# Designing an antibody Fv against a DUF6527 family protein

The target is a DUF6527 family protein from Alphaproteobacteria.

Target sequence, whose residues carry no prefix: MRYQLTEIERFPAQIEPGVLYYSQEFKMCAHRCACGCGDVIQLPVDNQNYRITVGAKGVTLRPSIGNWNVCDAHYYITDGGVEWMPTWSAEQVAAGRAAEDARRDNYYARKATWSKRIKLWLVSLLSWFRRG

Starting Fv, with heavy (H:) and light (L:) chains each numbered sequentially: VH: QVQLQQSAAELARPGASVKMSCKASGYTSTRYIMHWIKQRPGQGLEWIGYINANAGGTEYNQKFRDKTTLTADKSSSTAYMQLSSLTSEDSAVYYCARNARRRRSLAYWGQGTLVTVSA VL: QAVVTQESALTTSPGETVTLTCRSSTGMEPALLNPNWVQEKPDHLFTGLIGGYNIRVPGVPARFSGSLIGDKAALTITGAQTEDEAIYFCALVFFNIYVFGGGTKLTVL

Co-folded model of the target and the binder:
Amino acid sequence: MRYQLTEIERFPAQIEPGVLYYSQEFKMCAHRCACGCGDVIQLPVDNQNYRITVGAKGVTLRPSIGNWNVCDAHYYITDGGVEWMPTWSAEQVAAGRAAEDARRDNYYARKATWSKRIKLWLVSLLSWFRRG
Amino acid sequence: QVQLQQSAAELARPGASVKMSCKASGYTSTRYIMHWIKQRPGQGLEWIGYINANAGGTEYNQKFRDKTTLTADKSSSTAYMQLSSLTSEDSAVYYCARNARRRRSLAYWGQGTLVTVSA
Amino acid sequence: QAVVTQESALTTSPGETVTLTCRSSTGMEPALLNPNWVQEKPDHLFTGLIGGYNIRVPGVPARFSGSLIGDKAALTITGAQTEDEAIYFCALVFFNIYVFGGGTKLTVL
């Protein structure tokens, strides 16, 4: 299944499959679940929730969508296409959150390590010139 | 046929906790959503939250998030709701309700559990 | 928080068609909101009737149907029966949060 972004002021009486509806007024989007169950999924769109981006290949929506209320479908919408994810248990969801936190922490640790490595290299280089 | 049997009425004092159960039968799938609903005398219905019996994930009405804990035991097809720090405002009938197969719905309801909180 | 509004009371007669309505305070179109209809009969007997605005729960009589009318979700009882005298609640879904209306007391005389 593919999704086309359509920006609207009023949601239609019929939510069509394959359409991602975006309302700036309500700061939300809606679409029918990619699994074909017919459920209408509402997602908040803002800096703290879902982000919509549009590229040459189509619409991308982040983060992933989990229909845990109906069918346990789990997917990304990327460049208008659906990238299927395995259905996550509660343990897997918790592990995924922990991994995300660790990646953020590792990112900052790597930046500190880069700074330390650069400083050590400079100290080593200066020591060379003093000897030489 | 889907049937939901809820645990017996509870009499509790302010500040206590109660844990009630909802046992499902007549359903061949472990993939279901169990909702919990509060009804005070002379008042309408308040949705408390749900638990996904398969994935274990929960969703709460913000009003009840600090009041309630939802759990489920797949092996016994039983969902539980715990109410903590009870006050007189918690005196109500509490219902479990579950979805119809692959629907976002409040299809099948238990008989209710009466909770009475008195000093 | 969103408020869901229903008629407080309606009266009908056996054999008549009656329509109950349900509206969100948010202005969102009801097609988004996965309307549910639930019946409460005496002795706190609750029965789900409709989900997804128009899908009958298995076993619910065909005289109960759901639809969308303008900005409202609607429950129609075609050929009301005396046993349909009950309170009818609508629930709308906002970002996975269910909100009930105040309920409509239907009297069948």

All structures and binding effects described here are computed, and none has been measured.

## Step 1: H:Y50E

H:Y50, in CDR-H2, lies against N69 and hydrogen-bonds to it. With glutamate in its place, the modelled interface improves, and this design becomes the parent for subsequent replacements.

H:E50 keeps both interactions and adds a salt bridge to R97, while H:G57 gains a backbone hydrogen bond to the same arginine. The likely benefit is a negative charge beside R97, which tyrosine cannot supply.

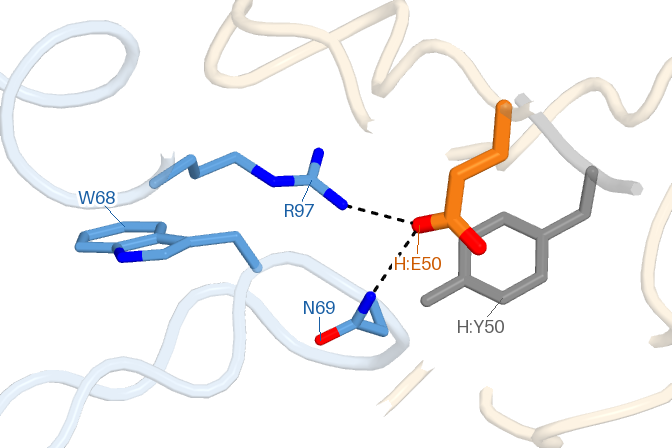
H:Y50E with W68, N69 and R97, showing the old side chain in gray, the new one in orange and target residues in blue. Throughout, dashed lines are the polar contacts of just the one model drawn; the text goes by what most predictions agree on, which may be fewer bonds.

## Step 2: H:R31K, H:T58E and L:F95W

H:R31 forms a salt bridge with D72, and H:T58 grazes R97. L:F95, in CDR-L3, rests on M28, Q42, L43, P44, R104, Y107 and Y108. Predicted binding is much weaker, so the parent stays.

The lysine loses the salt bridge, and H:E58 forms none with R97. The tryptophan keeps the backbone hydrogen bonds but trades several hydrophobic neighbours for E100 and R103. Either loss could be responsible.

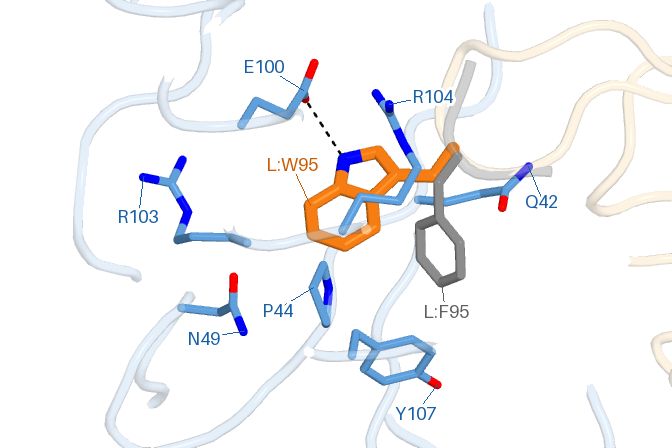
L:F95W with Q42, P44, E100, R103, R104 and Y107.

## Step 3: H:I33A, H:E50Y and H:R102G

H:I33 touches N69, H:E50 bridges N69 and R97, and H:R102 in CDR-H3 brushes C35, C37 and V70. The combination underperforms badly in silico and is dropped.

The binder settles differently. Alanine and tyrosine still reach N69, but the salt bridge and the H:G57 hydrogen bond to R97 disappear. Their loss may contribute, though the replacements cannot be separated here.

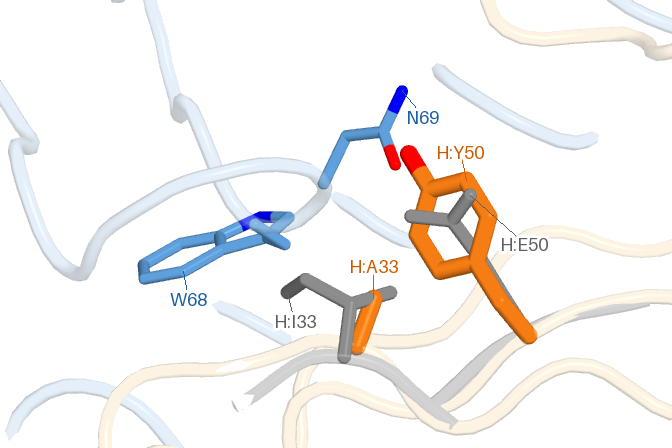
H:E50Y and H:I33A with W68 and N69, the old binder laid onto the new pose.

## Step 4: H:R102G and L:I97L

H:R102 has only light contact with C35, C37 and V70, while L:I97 leans on the target's R104. This variant is a far poorer predicted binder and is set aside.

No reliable binding arrangement emerges, so there are no new contacts to interpret. H:R102G, shared with step 3, is a suspect.

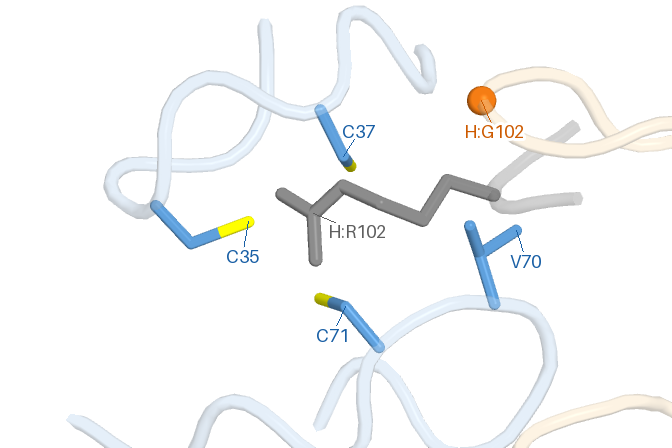
H:R102G with C35, C37, V70 and C71.

## Step 5: H:I33A, H:H35N and H:G57I

H:I33 sits against N69, H:H35 has no consistent target partner, and the H:G57 backbone hydrogen-bonds to R97. The modelled interface deteriorates, leaving the parent unchanged.

H:I57 finds hydrophobic contact with W68 and V93, and H:N35 remains unengaged. However, the binder moves and H:E50 loses its salt bridge. Trimming H:I33 may remove support around N69, but that effect is not isolated.

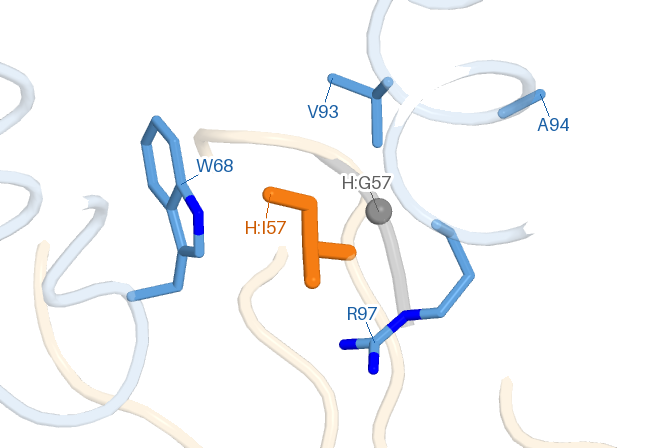
H:G57I with W68, V93, A94 and R97.

## Step 6: H:I33L, H:G56N and L:M28N

H:I33 contacts N69, H:G56 skims V93 and R97, and L:M28 in CDR-L1 nestles against the target's F26 and M28. The predicted effect is strongly negative, and none of the replacements is kept.

Leucine still meets N69, but H:N56 finds no lasting partner and L:N28 only grazes F26. Putting a short, polar asparagine on a hydrophobic patch is one plausible cause. H:A55 also loses contact with W68 and D72.

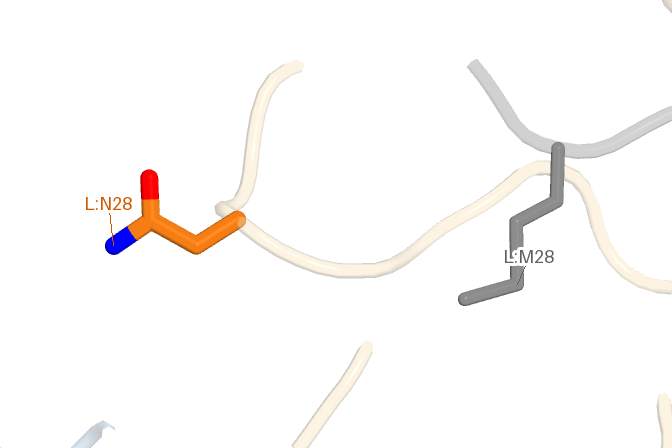
L:M28N, with the old binder laid onto the new pose and no target residue close enough to draw.

## Step 7: H:R102G

Here the arginine at the edge of C35, C37 and V70 is replaced alone. Predicted binding is far weaker, and the parent keeps H:R102.

The glycine merely brushes C37. Elsewhere, the salt bridge from H:E50 to R97 and the hydrogen bond from H:N54 to D72 vanish, and H:R103 comes near the like-charged R32. The arginine's sparse contacts do not explain so large a loss; glycine may let CDR-H3 change shape. This replacement could also account for steps 3 and 4.

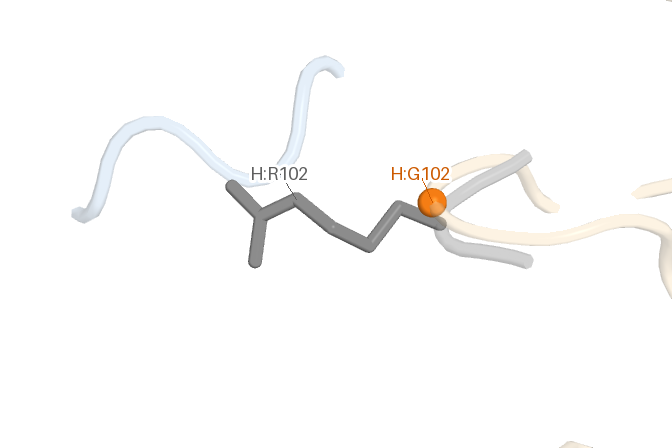
H:R102G, with the old binder laid onto the new pose and no target residue near enough to show.

## Step 8: H:G56I and L:L32I

H:G56 lies at the fringe of V93 and R97. L:L32 touches F11 and makes a backbone hydrogen bond to Q42. The pair outperforms the parent in silico, and both replacements are carried forward.

H:I56 has no persistent target contact. L:I32 keeps the Q42 bond and now fits among F11, I15, M28, A30 and V40, while L:E29 gains a hydrogen bond to the F11 backbone. Branching closer to the backbone seems to suit this hydrophobic pocket, although the two replacements arrive together.

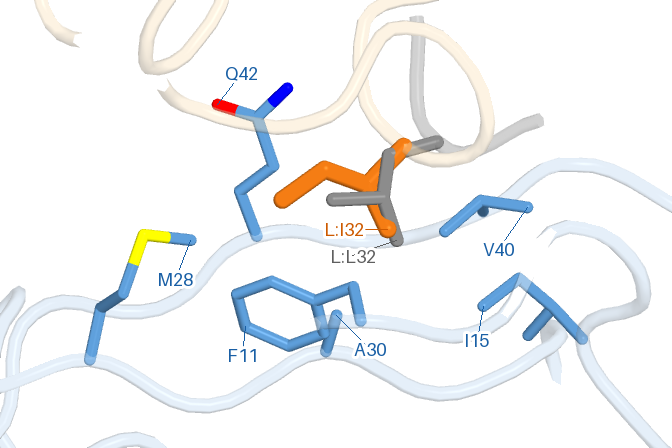
L:L32I with F11, I15, M28, A30, V40 and Q42.

## Step 9: L:A31T and L:V93P

L:A31 tucks against A13 and I15, and the L:V93 backbone hydrogen-bonds to Q42. The result is a much poorer predicted binder, so the parent stands.

The complex cannot be modelled with confidence. Proline lacks a backbone NH and restricts loop shape, which could disrupt the Q42 bond, and threonine may crowd the space that alanine fills. Both explanations are conjecture.

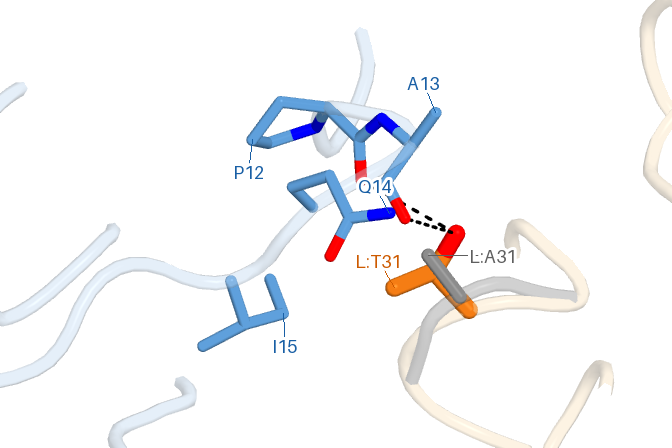
L:A31T with P12, A13, Q14 and I15.

## Step 10: H:T58S, L:G27S and L:F94W

H:T58 grazes R97, the L:G27 backbone hydrogen-bonds to R10, and L:F94 lightly touches Q42, R104 and Y108. Predicted binding is weaker, and the variant is discarded.

H:S58 and L:W94 keep the same marginal contacts. L:S27 loses the R10 bond and only skims E25 and F26. As the clearest local loss, this suggests that glycine may allow a useful CDR-L1 conformation.

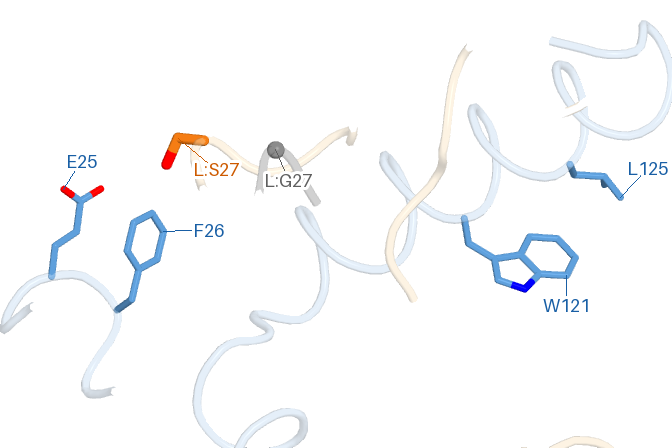
L:G27S with E25, F26, W121 and L125.

## Step 11: H:H35N, H:E50Y and L:I32L

H:H35 has no regular target contact, H:E50 engages N69 and R97, and L:I32 fills the pocket beside F11. Together the replacements underperform in silico and are not adopted.

H:N35 is still unengaged, and H:Y50 hydrogen-bonds to N69 and R97 without the charge pairing. L:L32 retains F11, M28 and Q42 but loses I15, A30 and V40. The looser pocket and the missing salt bridge may each contribute.

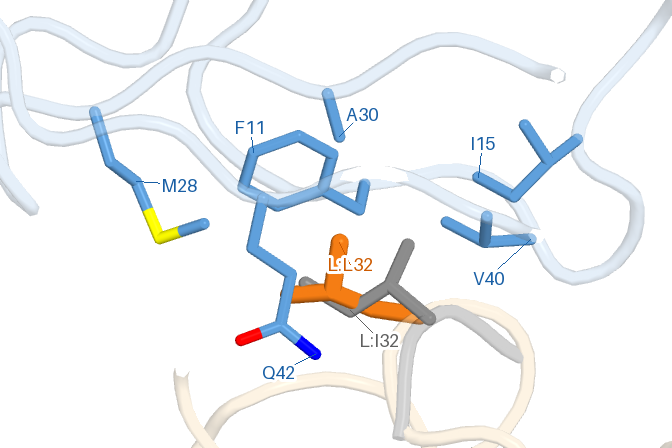
L:I32L with F11, I15, M28, A30, V40 and Q42.

## Step 12: L:F95H

The L:F95 ring contacts M28, Q42, L43, P44, R104 and Y107. With histidine, the modelled interface deteriorates, so phenylalanine remains.

L:H95 adds a hydrogen bond to the Q42 backbone but gives up M28, L43 and Y107, and L:I32 also loses M28. Hydrophobic fit appears to matter more here than an extra polar bond. The larger tryptophan in step 2 lost these ring contacts too.

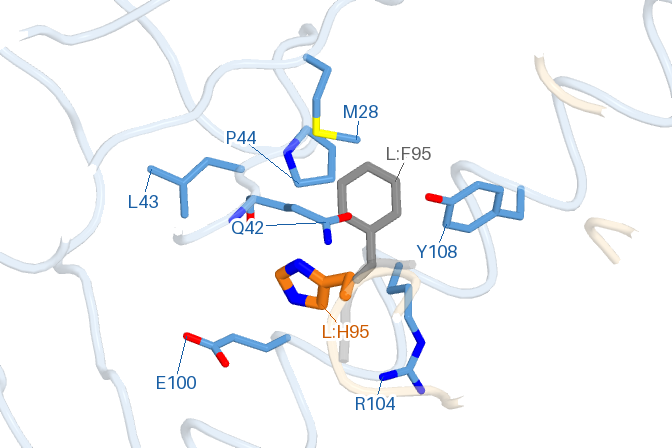
L:F95H with M28, Q42, L43, P44, R104 and Y108.

## Step 13: L:I32L

L:I32, surrounded by F11, I15, M28, A30 and V40, reverts to leucine on its own. The predicted effect is strongly negative, and isoleucine is retained.

Leucine again misses I15, A30 and V40, and L:E29 loses its bond to the F11 backbone. Since the two side chains are isomers, shape is the likely cause, which supports crediting L:L32I in step 8. The contacts do not explain why the same reversion costs less in step 11.

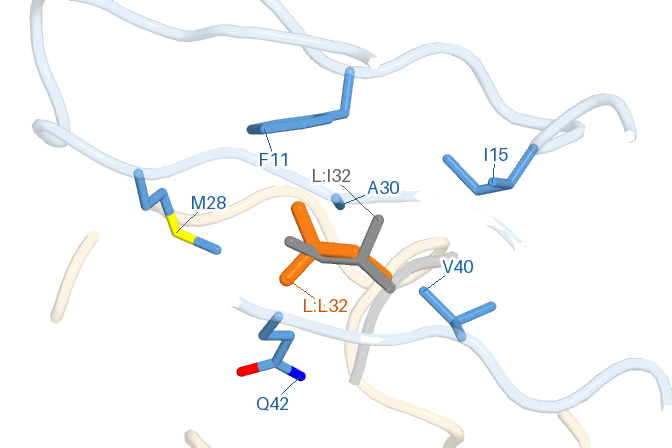
L:I32L with the surrounding F11, I15, M28, A30, V40 and Q42.

## Step 14: H:E50Y, H:G57I and L:I97L

H:E50 binds N69 and R97, the H:G57 backbone also bonds to R97, and L:I97 rests on the target's R104. Predicted binding is essentially unchanged, and the parent is kept.

The binder repositions. Tyrosine holds N69 without the salt bridge, L:L97 disengages, and H:I57 meets W68 and V93. That hydrophobic gain may offset the losses. The result also suggests that L:I97L was not the main problem in step 4.

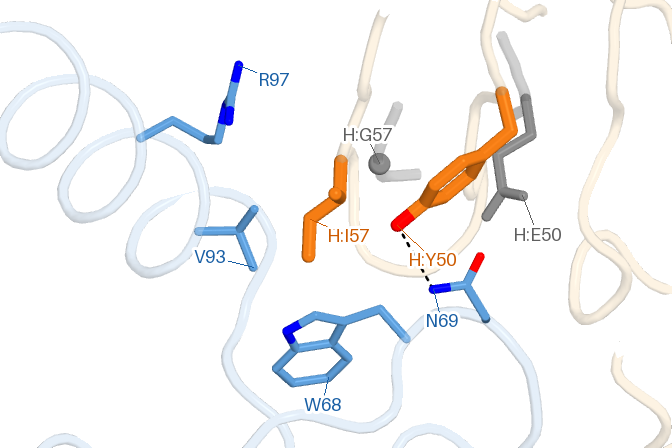
H:E50Y and H:G57I with W68, N69, V93 and R97.

## Step 15: H:I56G, H:G57I and L:Y53R

H:I56 has no stable target contact, H:G57 makes its backbone bond to R97, and L:Y53 in CDR-L2 grazes Q14. This variant is a better predicted binder and replaces the parent.

H:I57 sits against W68, A90 and V93, H:G56 brushes A90, and L:R53 contacts G38. H:R104 gains a hydrogen bond to N67. Isoleucine seems better placed at H:57 than at H:56, but no replacement can take sole credit, especially as H:G57I also appears in steps 5 and 14 without a net gain.

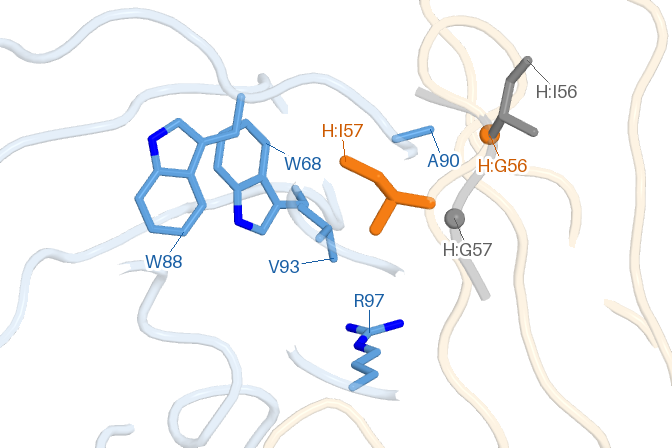
H:G57I and H:I56G with W68, W88, A90, V93 and R97.

## What this target wants from a binder

The step 15 design is the best overall, with a confidently modelled interface and much stronger predicted binding than the start. It carries H:Y50E, H:G57I, L:L32I and L:Y53R.

Final sequence: VH: QVQLQQSAAELARPGASVKMSCKASGYTSTRYIMHWIKQRPGQGLEWIGEINANAGITEYNQKFRDKTTLTADKSSSTAYMQLSSLTSEDSAVYYCARNARRRRSLAYWGQGTLVTVSA VL: QAVVTQESALTTSPGETVTLTCRSSTGMEPAILNPNWVQEKPDHLFTGLIGGRNIRVPGVPARFSGSLIGDKAALTITGAQTEDEAIYFCALVFFNIYVFGGGTKLTVL

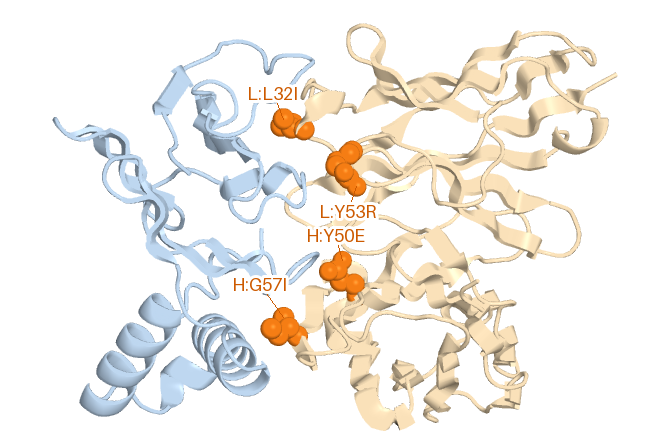
The final complex, with the target in pale blue, the binder in pale orange and side chains that differ from the start as orange spheres.

On the light chain, the predictions favor closely fitted hydrophobic side chains. Single replacements support isoleucine at L:32 in the F11 pocket and phenylalanine at L:95 against M28, L43 and P44. Methionine at L:28 and alanine at L:31 flank the pocket, though the evidence for them comes only from combinations. The backbones of L:I32, L:V93 and L:F95 all hydrogen-bond to Q42.

On the heavy chain, the predictions favor complementary charges. H:R31 pairs with D72, H:R104 with D39 and H:R65 with D101. Glutamate helps at H:50, although in the final model it contacts N69 and the salt bridge to R97 comes from H:E59. H:I33 also contacts N69, and H:I57 covers W68, A90 and V93, with a benefit that appears to depend on context.

The clearest things to avoid are glycine at H:102, leucine at L:32 and histidine at L:95. With less certainty, the predictions also argue against shrinking H:I33, making L:28 polar and putting proline at L:93.